Single and paired changes in an antibody Fv against a NUDIX domain protein

The target is a NUDIX domain-containing protein from Erythrobacteraceae: MLRLIPASLHRRGYRLAHAVRKVWWRLARPRLNGCAIVASDIEGRLLLVRQSYGAGSWCFPTGGIRRGEDPEAAARRELREETGCEAHAMTLLGVQDDVLHGALHRVHVFATRISDTPRPDMREIIEARLFPPHSLPEPLSERTRRRLALWRERS

The starting design is an antibody Fv: VH: EVQLVESGGGLVRPGRSLRLSCTVSGFTFSAYHMSWVRQAPGKGLEWISFIRNKEKSYTKEYAASVKGRFTISRDDSKNIAYLQMNSLKTEDTAVYYCTRSVGTPGLPYTVTAMSVWGQGTTVTVSS VL: DIQMTQSPSSLSASVGDRVTITCRTSQDISIYLAWYQQKPGKAPKLLIFDASLLRTGVPSRFSGSGSGTVFTLTISSLQPEDFAAYYCQQNYSSSFTFGQGTRLEIK

Backbone model:
């Protein structure tokens, strides 16, 4: 008999971990490095995801950069892991600084082209979809809107 | 469903004018760049003009072969792109296609490959 | 303008053959090259963009490679429906340029 942890139990675990992480960040105030990926297809549709934790709103794929990891390599890894999409050539659009729960996040924002159909991992990411760039879902967070504006300027 | 439909082609004498229209549907037109590409009988593809979207302030580019004679324009409220062709020459005889595209990341004033094409409209310039 | 030179200008091949078409550019265009197929009497169809990305719905026997100044389109096992003209096109500059085309004839 194959023993698998149900996706719903994994999602509950991620929500608990998120809550514990928020308390830790307010106390320790670490400096963190992250990446965000504005992936588009040939028709200009943008890949957005909904996470199993946090506000559950639509956002760009994001993730942490591991210690010593190249930011572009981290972006490719996070895109594949969260959505199953393979990045093509990546372009660094810019670096944006955020304070989230007391922690400083330096986020490397990349653009890439994709040709895959997105598939969520159903653990951290519960939905992954392509949206026309002028018909994006609402609401979008301020962070997501800043990344979108950067992409519109540089595309 | 995304559609691009060219119209306005026909037979004209050299030195005359003709206006082509590209009527679009199934997408937010103001978000896309538009190009005209032509193909003379038995010849290859030739890009001739392109107009950027609203976000890029509708800036325009022309191939040397048509610069000063042709004018590209668009009316986003009507979902139509236009090609005004003045001082027509026999060399302008071709099938004219409209196409759409979006921006290229890292190259903010250029566009992607032409992913959607109309079926074309034929312009014949002869005496 | 960026000059685009395709080779060969025409070729004949048999069903099942591997076919390669080359596009050379007059300057470095990074990866910003597309390949189109055009059948007689039809509008061009985008096959490959950004040198190597396959458009959705295009058969996997088509592939693209290259960067800089030399690019290739490969058909791994030629099918009867692949009889067509093929064009490369750069989208690196604000003035697009097409190659002169390659006619592929099926024996």
């Amino acid at each position: 008999m194959l023993r698998l942890i149900p996706a719903s139990l994994h999602r509950r675990g991620y929500r608990l971990a998120h809550a514990v992480r928020k308390v830790w960040w307010r106390l320790a105030r670490p400096r963190l490095n992250g990446c965000a990926i504005v992936a588009s297809d040939i028709e200009g549709r943008l890949l957005l995801v909904r996470q199993s934790y946090g506000a559950g709103s639509w956002c760009f794929p994001t993730g942490g950069i591991r210690r010593g990891e190249d930011p572009e390599a981290a972006a490719r890894r996070e895109l594949r892991e969260e959505t199953g999409c393979e990045a093509h050539a990546m372009t660094l659009l810019g670096v944006q600084d955020d304070v989230l729960h007391g922690a400083l996040h330096r986020v490397h924002v990349f653009a890439t082209r994709i040709s895959d159909t997105p598939r969520p991992d159903m653990r951290e990411i519960i939905e992954a979809r392509l949206f026309p760039p002028h018909s994006l879902p609402e609401p979008l967070s301020e962070r997501t809107r800043r990344r979108l504006a950067l992409w519109r300027e540089r595309s | 469903e995304v559609q691009l439909v060219e119209s306005g082609g026909g037979l004209v004498r050299p030195g005359r004018s003709l206006r082509l229209s590209c009527t679009v549907s199934g997408f937010t037109f103001s978000a896309y760049h538009m190009s005209w590409v032509r193909q003379a009988p038995g010849k290859g593809l030739e890009w001739i003009s392109f107009i950027r979207n609203k976000e890029k302030s509708y800036t325009k580019e022309y191939a040397a072969s048509v610069k000063g004679r042709f004018t590209i324009s668009r009316d986003d409220s009507k979902n139509i792109a236009y090609l005004q062709m003045n001082s027509l020459k026999t060399e302008d005889t071709a099938v004219y296609y409209c196409t759409r595209s979006v921006g290229t990341p890292g190259l903010p004033y250029t566009v992607t490959a032409m992913s959607v094409w109309g079926q074309g409209t034929t312009v014949t310039v002869s005496s | 303008d960026i000059q685009m030179t395709q080779s060969p200008s025409s070729l004949s091949a048999s069903v099942g053959d591997r076919v390669t078409i080359t596009c050379r550019t007059s300057q470095d265009i990074s990866i910003y090259l597309a390949w189109y197929q055009q059948k007689p009497g039809k509008a061009p169809k985008l096959l490959i963009f950004d040198a190597s990305l396959l458009r959705t719905g295009v058969p996997s026997r088509f592939s693209g490679s290259g960067s800089g100044t030399v690019f290739t389109l490969t058909i791994s096992s030629l099918q009867p429906e692949d009889f067509a003209a093929y064009y490369c096109q750069q989208n690196y500059s604000s003035s697009f340029t097409f190659g002169q085309g390659t006619r592929l004839e099926i024996k």

All structures and binding outcomes here come from prediction, and none has been measured. Binder residues carry the prefix H: (heavy chain) or L: (light chain) and are numbered sequentially along each chain, not by an antibody scheme. Residues without a prefix belong to the target. Each step is compared with the parent, the best design so far.

The starting Fv sits over the loop holding I42 and E43, the strand holding A111 and R113, and the target's C-terminal helix. E43 forms salt bridges with H:R100 and L:R55 and hydrogen bonds with H:Y32 and H:S115. I42 lies against H:T112, H:S115, L:L46 and L:F49. R113 pairs with L:D50, while CDR-H3 runs past it to R154. CDR-H2 reaches R152 and E153, CDR-H1 meets H134, and CDR-L2 meets H88.

Step 1. H:E55->Q/H:G103->F. H:E55 in CDR-H2 rests against R152, and H:G103 in CDR-H3 hydrogen-bonds to R113 through its backbone. Predicted binding is much weaker. The glutamine bonds to the R152 backbone and to S155, and the phenylalanine lies against S155. H:T104 takes up contact with R113, but H:P105 shifts from R113 toward W151 and H:G106 loses its backbone bond with R154. The ring may displace the loop, though the loss of a negative charge beside R152 could also matter.

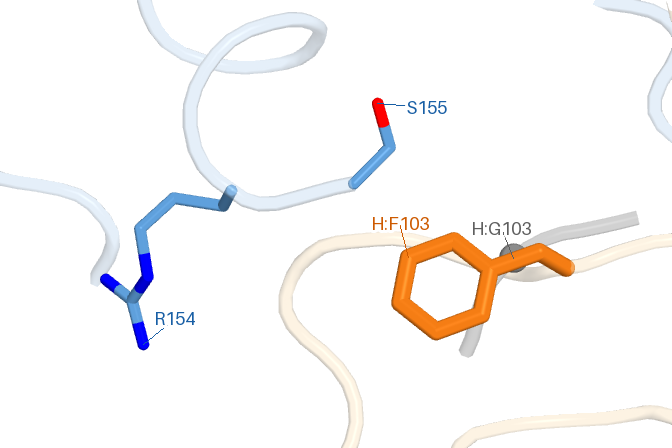
H:G103->F near target R154 and S155, with the old side chain in gray, the new one in orange and target residues in blue, as in all the close-ups. Here and below, any dashes link polar atoms that lie close in one sampled model; a bond that most other predictions lack is treated as absent in the text.

Step 2. H:A31->T. This CDR-H1 alanine sits against H134. Predicted affinity decreases. The threonine only grazes H134, and two contacts elsewhere disappear, H:P105 with R113 and H:S115 with I42. A branched, polar side chain probably fits here less well than a methyl group and may nudge the whole Fv.

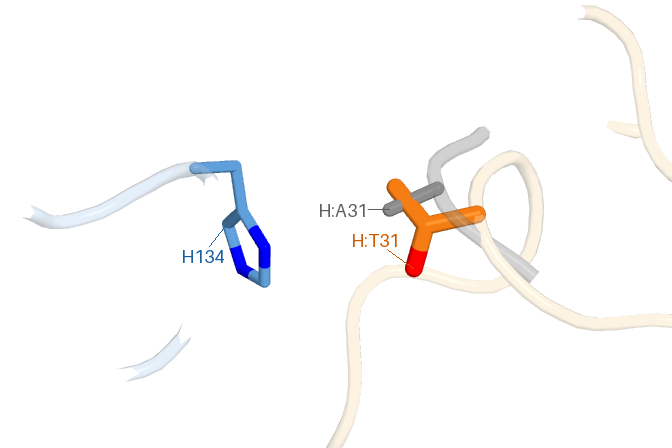
H:A31->T beside target H134.

Step 3. H:P105->R/H:S115->I. Both positions are in CDR-H3. The proline lies against A111 and R113, and the serine touches I42 and hydrogen-bonds to E43. The pair is predicted to be very damaging. The variant has no reliable placement on the target, so its contacts cannot be read. Arginine would bring positive charge close to R113, and isoleucine has no hydroxyl for E43. Either could be responsible.

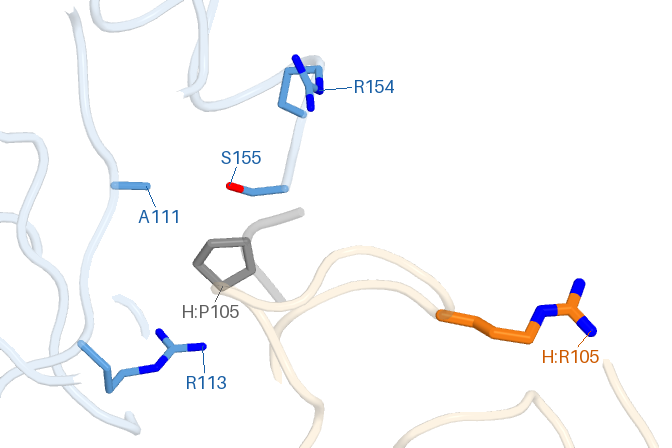
H:P105->R laid onto the parent's pose, with target A111, R113, R154 and S155.

Step 4. L:F49->N. This framework phenylalanine, just before CDR-L2, contacts both I42 and R113. The change is expected to reduce affinity sharply, and the model cannot settle on a bound arrangement. An aromatic ring can cover a hydrophobic side chain and the long stem of an arginine at once, which a small polar amide probably cannot do.

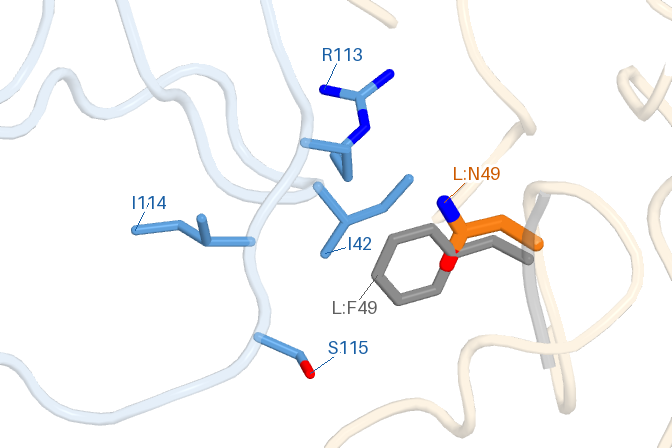
L:F49->N with target I42, R113, I114 and S115.

Step 5. H:G106->R/L:R55->L. H:G106 in CDR-H3 shares a backbone-to-backbone hydrogen bond with R154, and L:R55 in CDR-L2 forms a salt bridge with E43. Predicted binding is greatly reduced. The new arginine ends up near the like charge of R113, and both H:G103 and H:P105 lose their hold on that residue. The leucine touches I42 but cannot replace the salt bridge. Both changes look electrostatically unfavorable, and their shares cannot be separated.

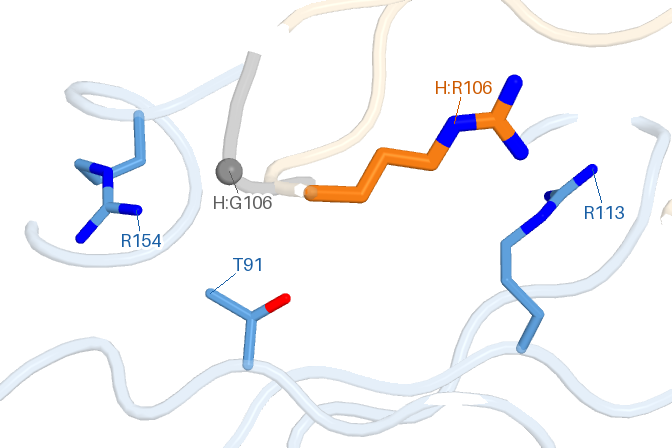
H:G106->R with target T91, R113 and R154.

Step 6. H:V111->T. This CDR-H3 valine makes no consistent contact with the target. Predicted binding is improved, and the variant becomes the parent. The threonine makes no consistent contact either, and the only gain is a bond from H:K56 to the R152 backbone. The contacts do not readily explain the result. A polar group of the same shape may help the loop settle.

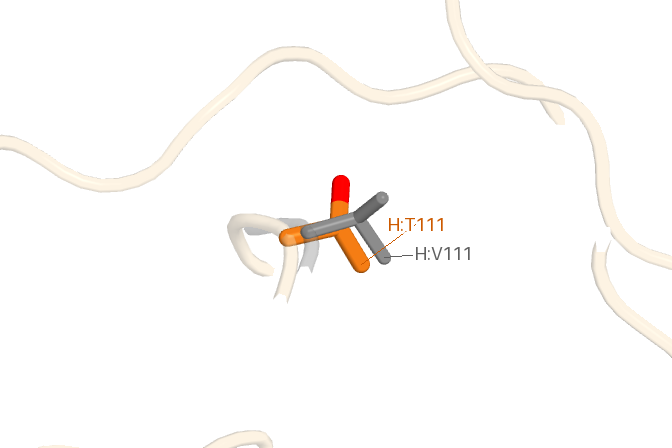
H:V111->T, with no target residue near enough to be drawn.

Step 7. H:G103->Q. In the parent, this glycine still bonds to R113 through its backbone. Predicted binding is weaker, so the glycine stays. The glutamine lies against S155, H:P105 moves from R113 toward W151, and H:K56 loses its bonds to the R152 and E153 backbone. A salt bridge gained between L:D50 and R113 does not compensate. The proline shifts as it did in step 1, suggesting that a side chain at H:103 disturbs this arrangement of the loop.

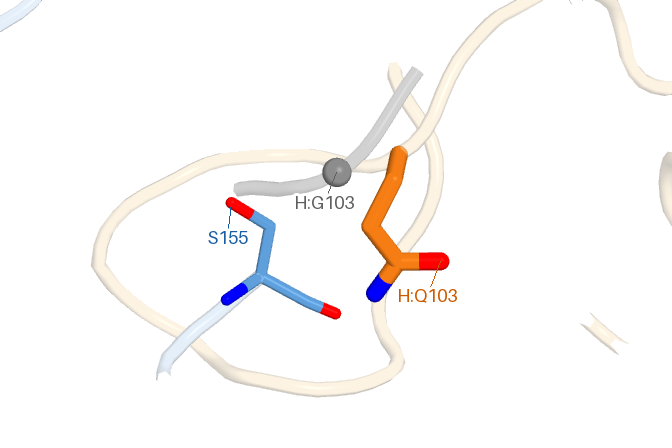
H:G103->Q beside target S155.

Step 8. H:P105->L/H:A113->Y. The proline now contacts A111, T112 and R113, while H:A113, further along CDR-H3, only brushes I42. Predicted affinity falls steeply, and no dependable complex emerges. Leucine keeps the hydrophobic character of proline but frees the backbone, and tyrosine adds considerable bulk. This step alone cannot tell which matters.

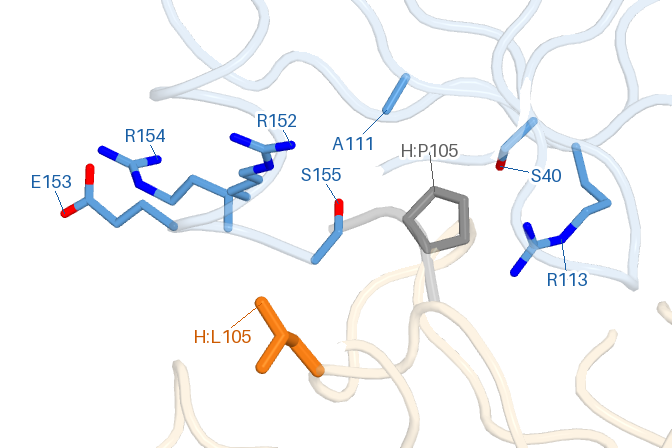
H:P105->L laid onto the parent's pose, with target S40, A111, R113 and R152 through S155.

Step 9. H:T104->L/H:A113->Y. H:T104 in CDR-H3 makes only glancing contact with R113, R154 and S155, as H:A113 does with I42. The combination is expected to enhance affinity, and both changes are carried forward. The leucine nestles against I42, R113 and W151, and the tyrosine covers I42. H:P105 gains L93, W151 and a backbone bond to R113. Added hydrophobic burial apparently outweighs the loss of the H:Y32 bond to E43, the H:K56 bond to E153 and the H:V102 contact with G44. Neither change can be credited alone, but the tyrosine can evidently be accommodated, which casts suspicion on H:P105->L in step 8.

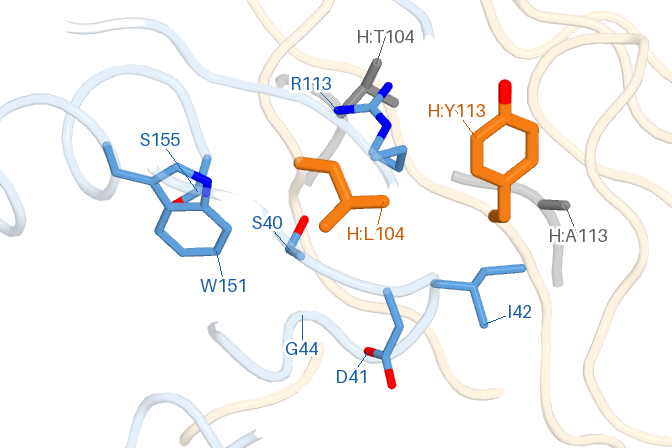
H:T104->L/H:A113->Y with target S40, D41, I42, G44, R113, W151 and S155.

Step 10. H:G106->S. The glycine's backbone hydrogen-bonds to R154. Predicted binding is essentially unchanged, and the parent is kept. Serine preserves that bond, and the surrounding contacts trade off. H:L107 reaches T91, H:T110 bonds to the R154 backbone and H:K56 regains E153, while H:L104 leaves W151 and H:Y109 leaves R154. A small neutral side chain seems to fit where the arginine of step 5 met a like charge.

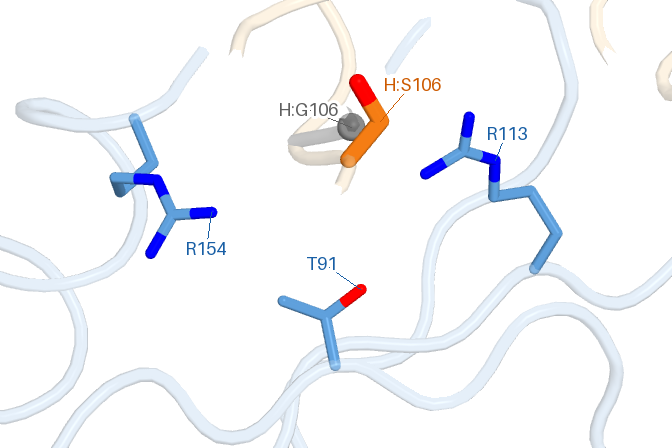
H:G106->S with target T91, R113 and R154.

Step 11. H:P105->L/L:F96->A. The proline is now surrounded by L93, A111, W151, R154 and S155, with its backbone bonded to R113. L:F96 in CDR-L3 has no persistent target contact. Predicted binding is far weaker, and the Fv cannot be placed with confidence. Loss of the proline is again a likely cause, although removing L:F96 could also loosen the packing between the two chains.

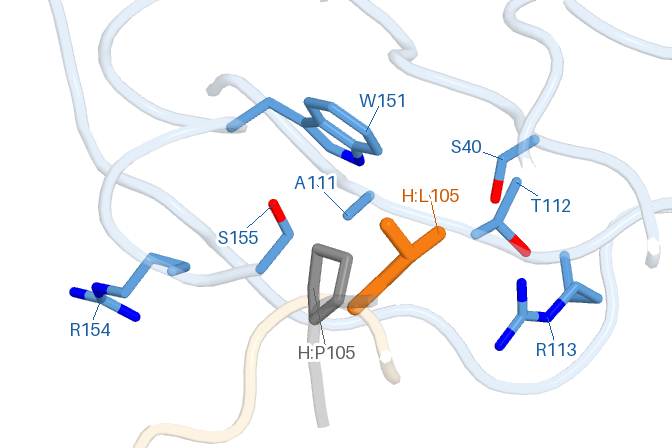
H:P105->L with target S40, A111, T112, R113, W151, R154 and S155.

Step 12. H:R100->A/H:T111->M. H:R100, at the base of CDR-H3, forms a salt bridge with E43, and H:T111 just skims R113. The changes are expected to reduce affinity severely. The alanine does not reach the target, and the methionine touches R113 no more than threonine did. H:L104 also loses W151, and H:Y109 loses R154. Those same losses came without net cost in step 10, so the missing salt bridge is the likelier explanation, though the methionine may contribute.

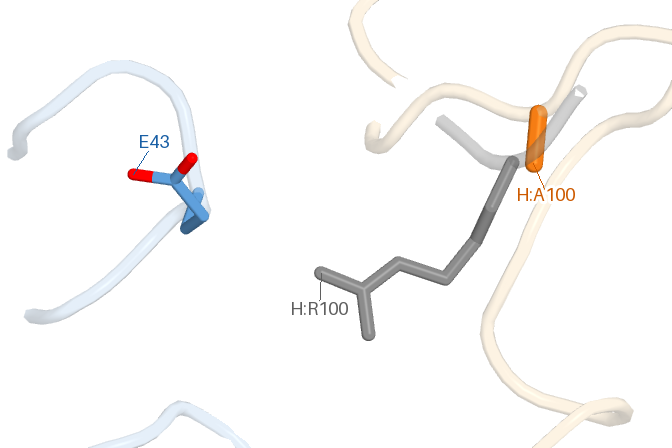
H:R100->A beside target E43.

Step 13. H:G103->Q. The change from step 7 returns in a parent where the glycine only lightly touches W151 and S155. This time it is predicted to be tolerated, without clear benefit, and it is not carried forward. The glutamine again lies against S155, and H:T111 and H:Y113 gain hydrogen bonds to R113. Since step 9, the backbone bond to R113 has come from H:P105, which may be why the glycine has become replaceable.

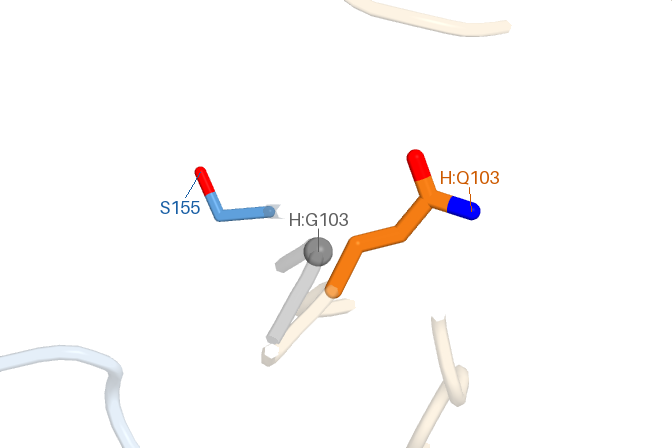
H:G103->Q beside target S155.

Step 14. H:G103->Q/H:P105->L. The glycine lies at the fringe of W151 and S155, and the proline is enclosed as in step 11 and bonded to R113. Predicted affinity decreases drastically, with no trustworthy binding mode. Because the glutamine alone is tolerated in this same parent, the result points to H:P105->L. The proline ring probably both fits this hollow and holds the loop's tip in shape.

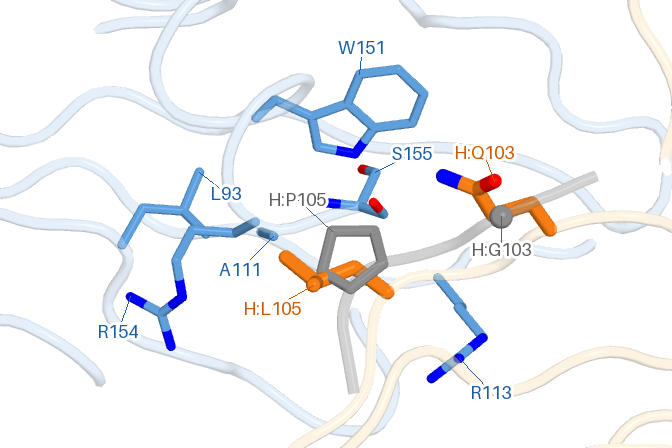
H:G103->Q/H:P105->L with target L93, A111, R113, W151, R154 and S155.

Step 15. H:S115->T/L:S94->T. H:S115 hydrogen-bonds to E43, and L:S94 in CDR-L3 has no lasting target contact. The pair is predicted to be advantageous and is kept. H:T115 retains the hydrogen bond and adds close contact with I42 and E43, while L:T94 stays out of the interface. H:K56 and H:T110 gain bonds to the E153 and R154 backbone, respectively, and H:K56 and H:P105 let go of S155. Unlike the isoleucine of step 3, threonine adds a methyl while keeping the hydroxyl. That is a plausible source of the gain, but the two changes are not tested separately.

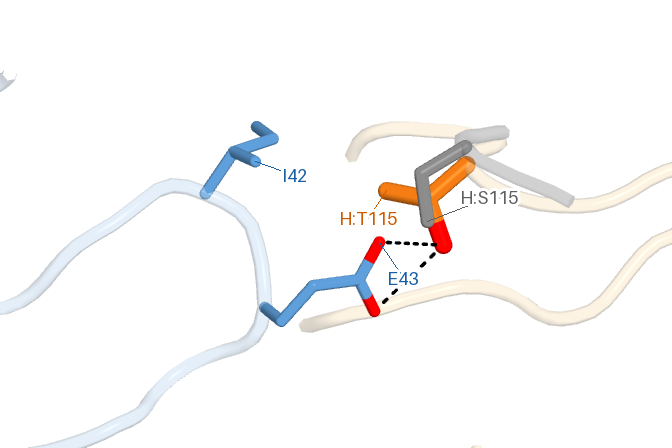
H:S115->T with target I42 and E43.

The best design is the product of step 15 and carries H:T104->L/H:V111->T/H:A113->Y/H:S115->T/L:S94->T. Its predicted binding is much stronger than that of the starting design, and its interface is modelled with confidence.

Final design: VH: EVQLVESGGGLVRPGRSLRLSCTVSGFTFSAYHMSWVRQAPGKGLEWISFIRNKEKSYTKEYAASVKGRFTISRDDSKNIAYLQMNSLKTEDTAVYYCTRSVGLPGLPYTTTYMTVWGQGTTVTVSS VL: DIQMTQSPSSLSASVGDRVTITCRTSQDISIYLAWYQQKPGKAPKLLIFDASLLRTGVPSRFSGSGSGTVFTLTISSLQPEDFAAYYCQQNYSTSFTFGQGTRLEIK

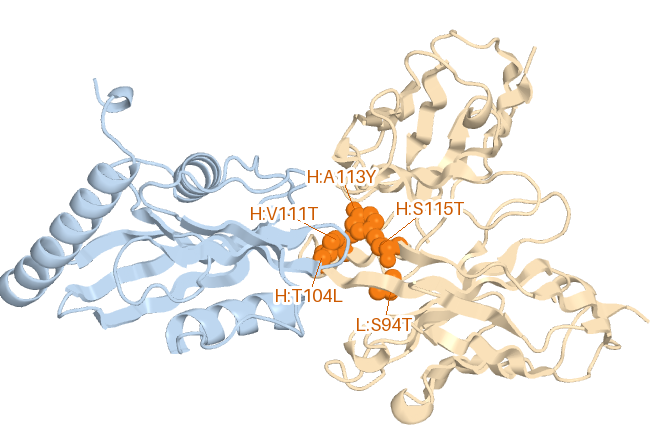
The whole final complex, with the target in pale blue, the binder in pale orange and the side chains that differ from the start as orange spheres.

The predictions favor a binder that grips I42, E43 and R113 together. I42 takes hydrophobic and aromatic cover from L:F49, H:L104 and H:Y113. E43 takes two arginines, H:R100 and L:R55, and a hydroxyl at H:115, where threonine also reaches I42. R113 suits an acidic partner, L:D50, with nonpolar side chains along its stem. The hollow formed by L93, A111 and W151 favors proline at H:105. The C-terminal residues R152 to R154 are held largely by hydrogen bonds involving backbone atoms, from H:K56, H:G106, H:Y109 and H:T110. Glycine or serine serves at H:106, and away from the core, alanine is preferred to threonine at H:31 and threonine to valine at H:111.

The predictions argue most clearly against replacing H:P105 or trading the L:F49 ring for a small polar group. Removing an arginine from E43 and adding positive charge near R113 also look unfavorable, although both appear only in paired changes. A larger residue at H:103 brings no predicted gain, and whether it is tolerated depends on the rest of the loop.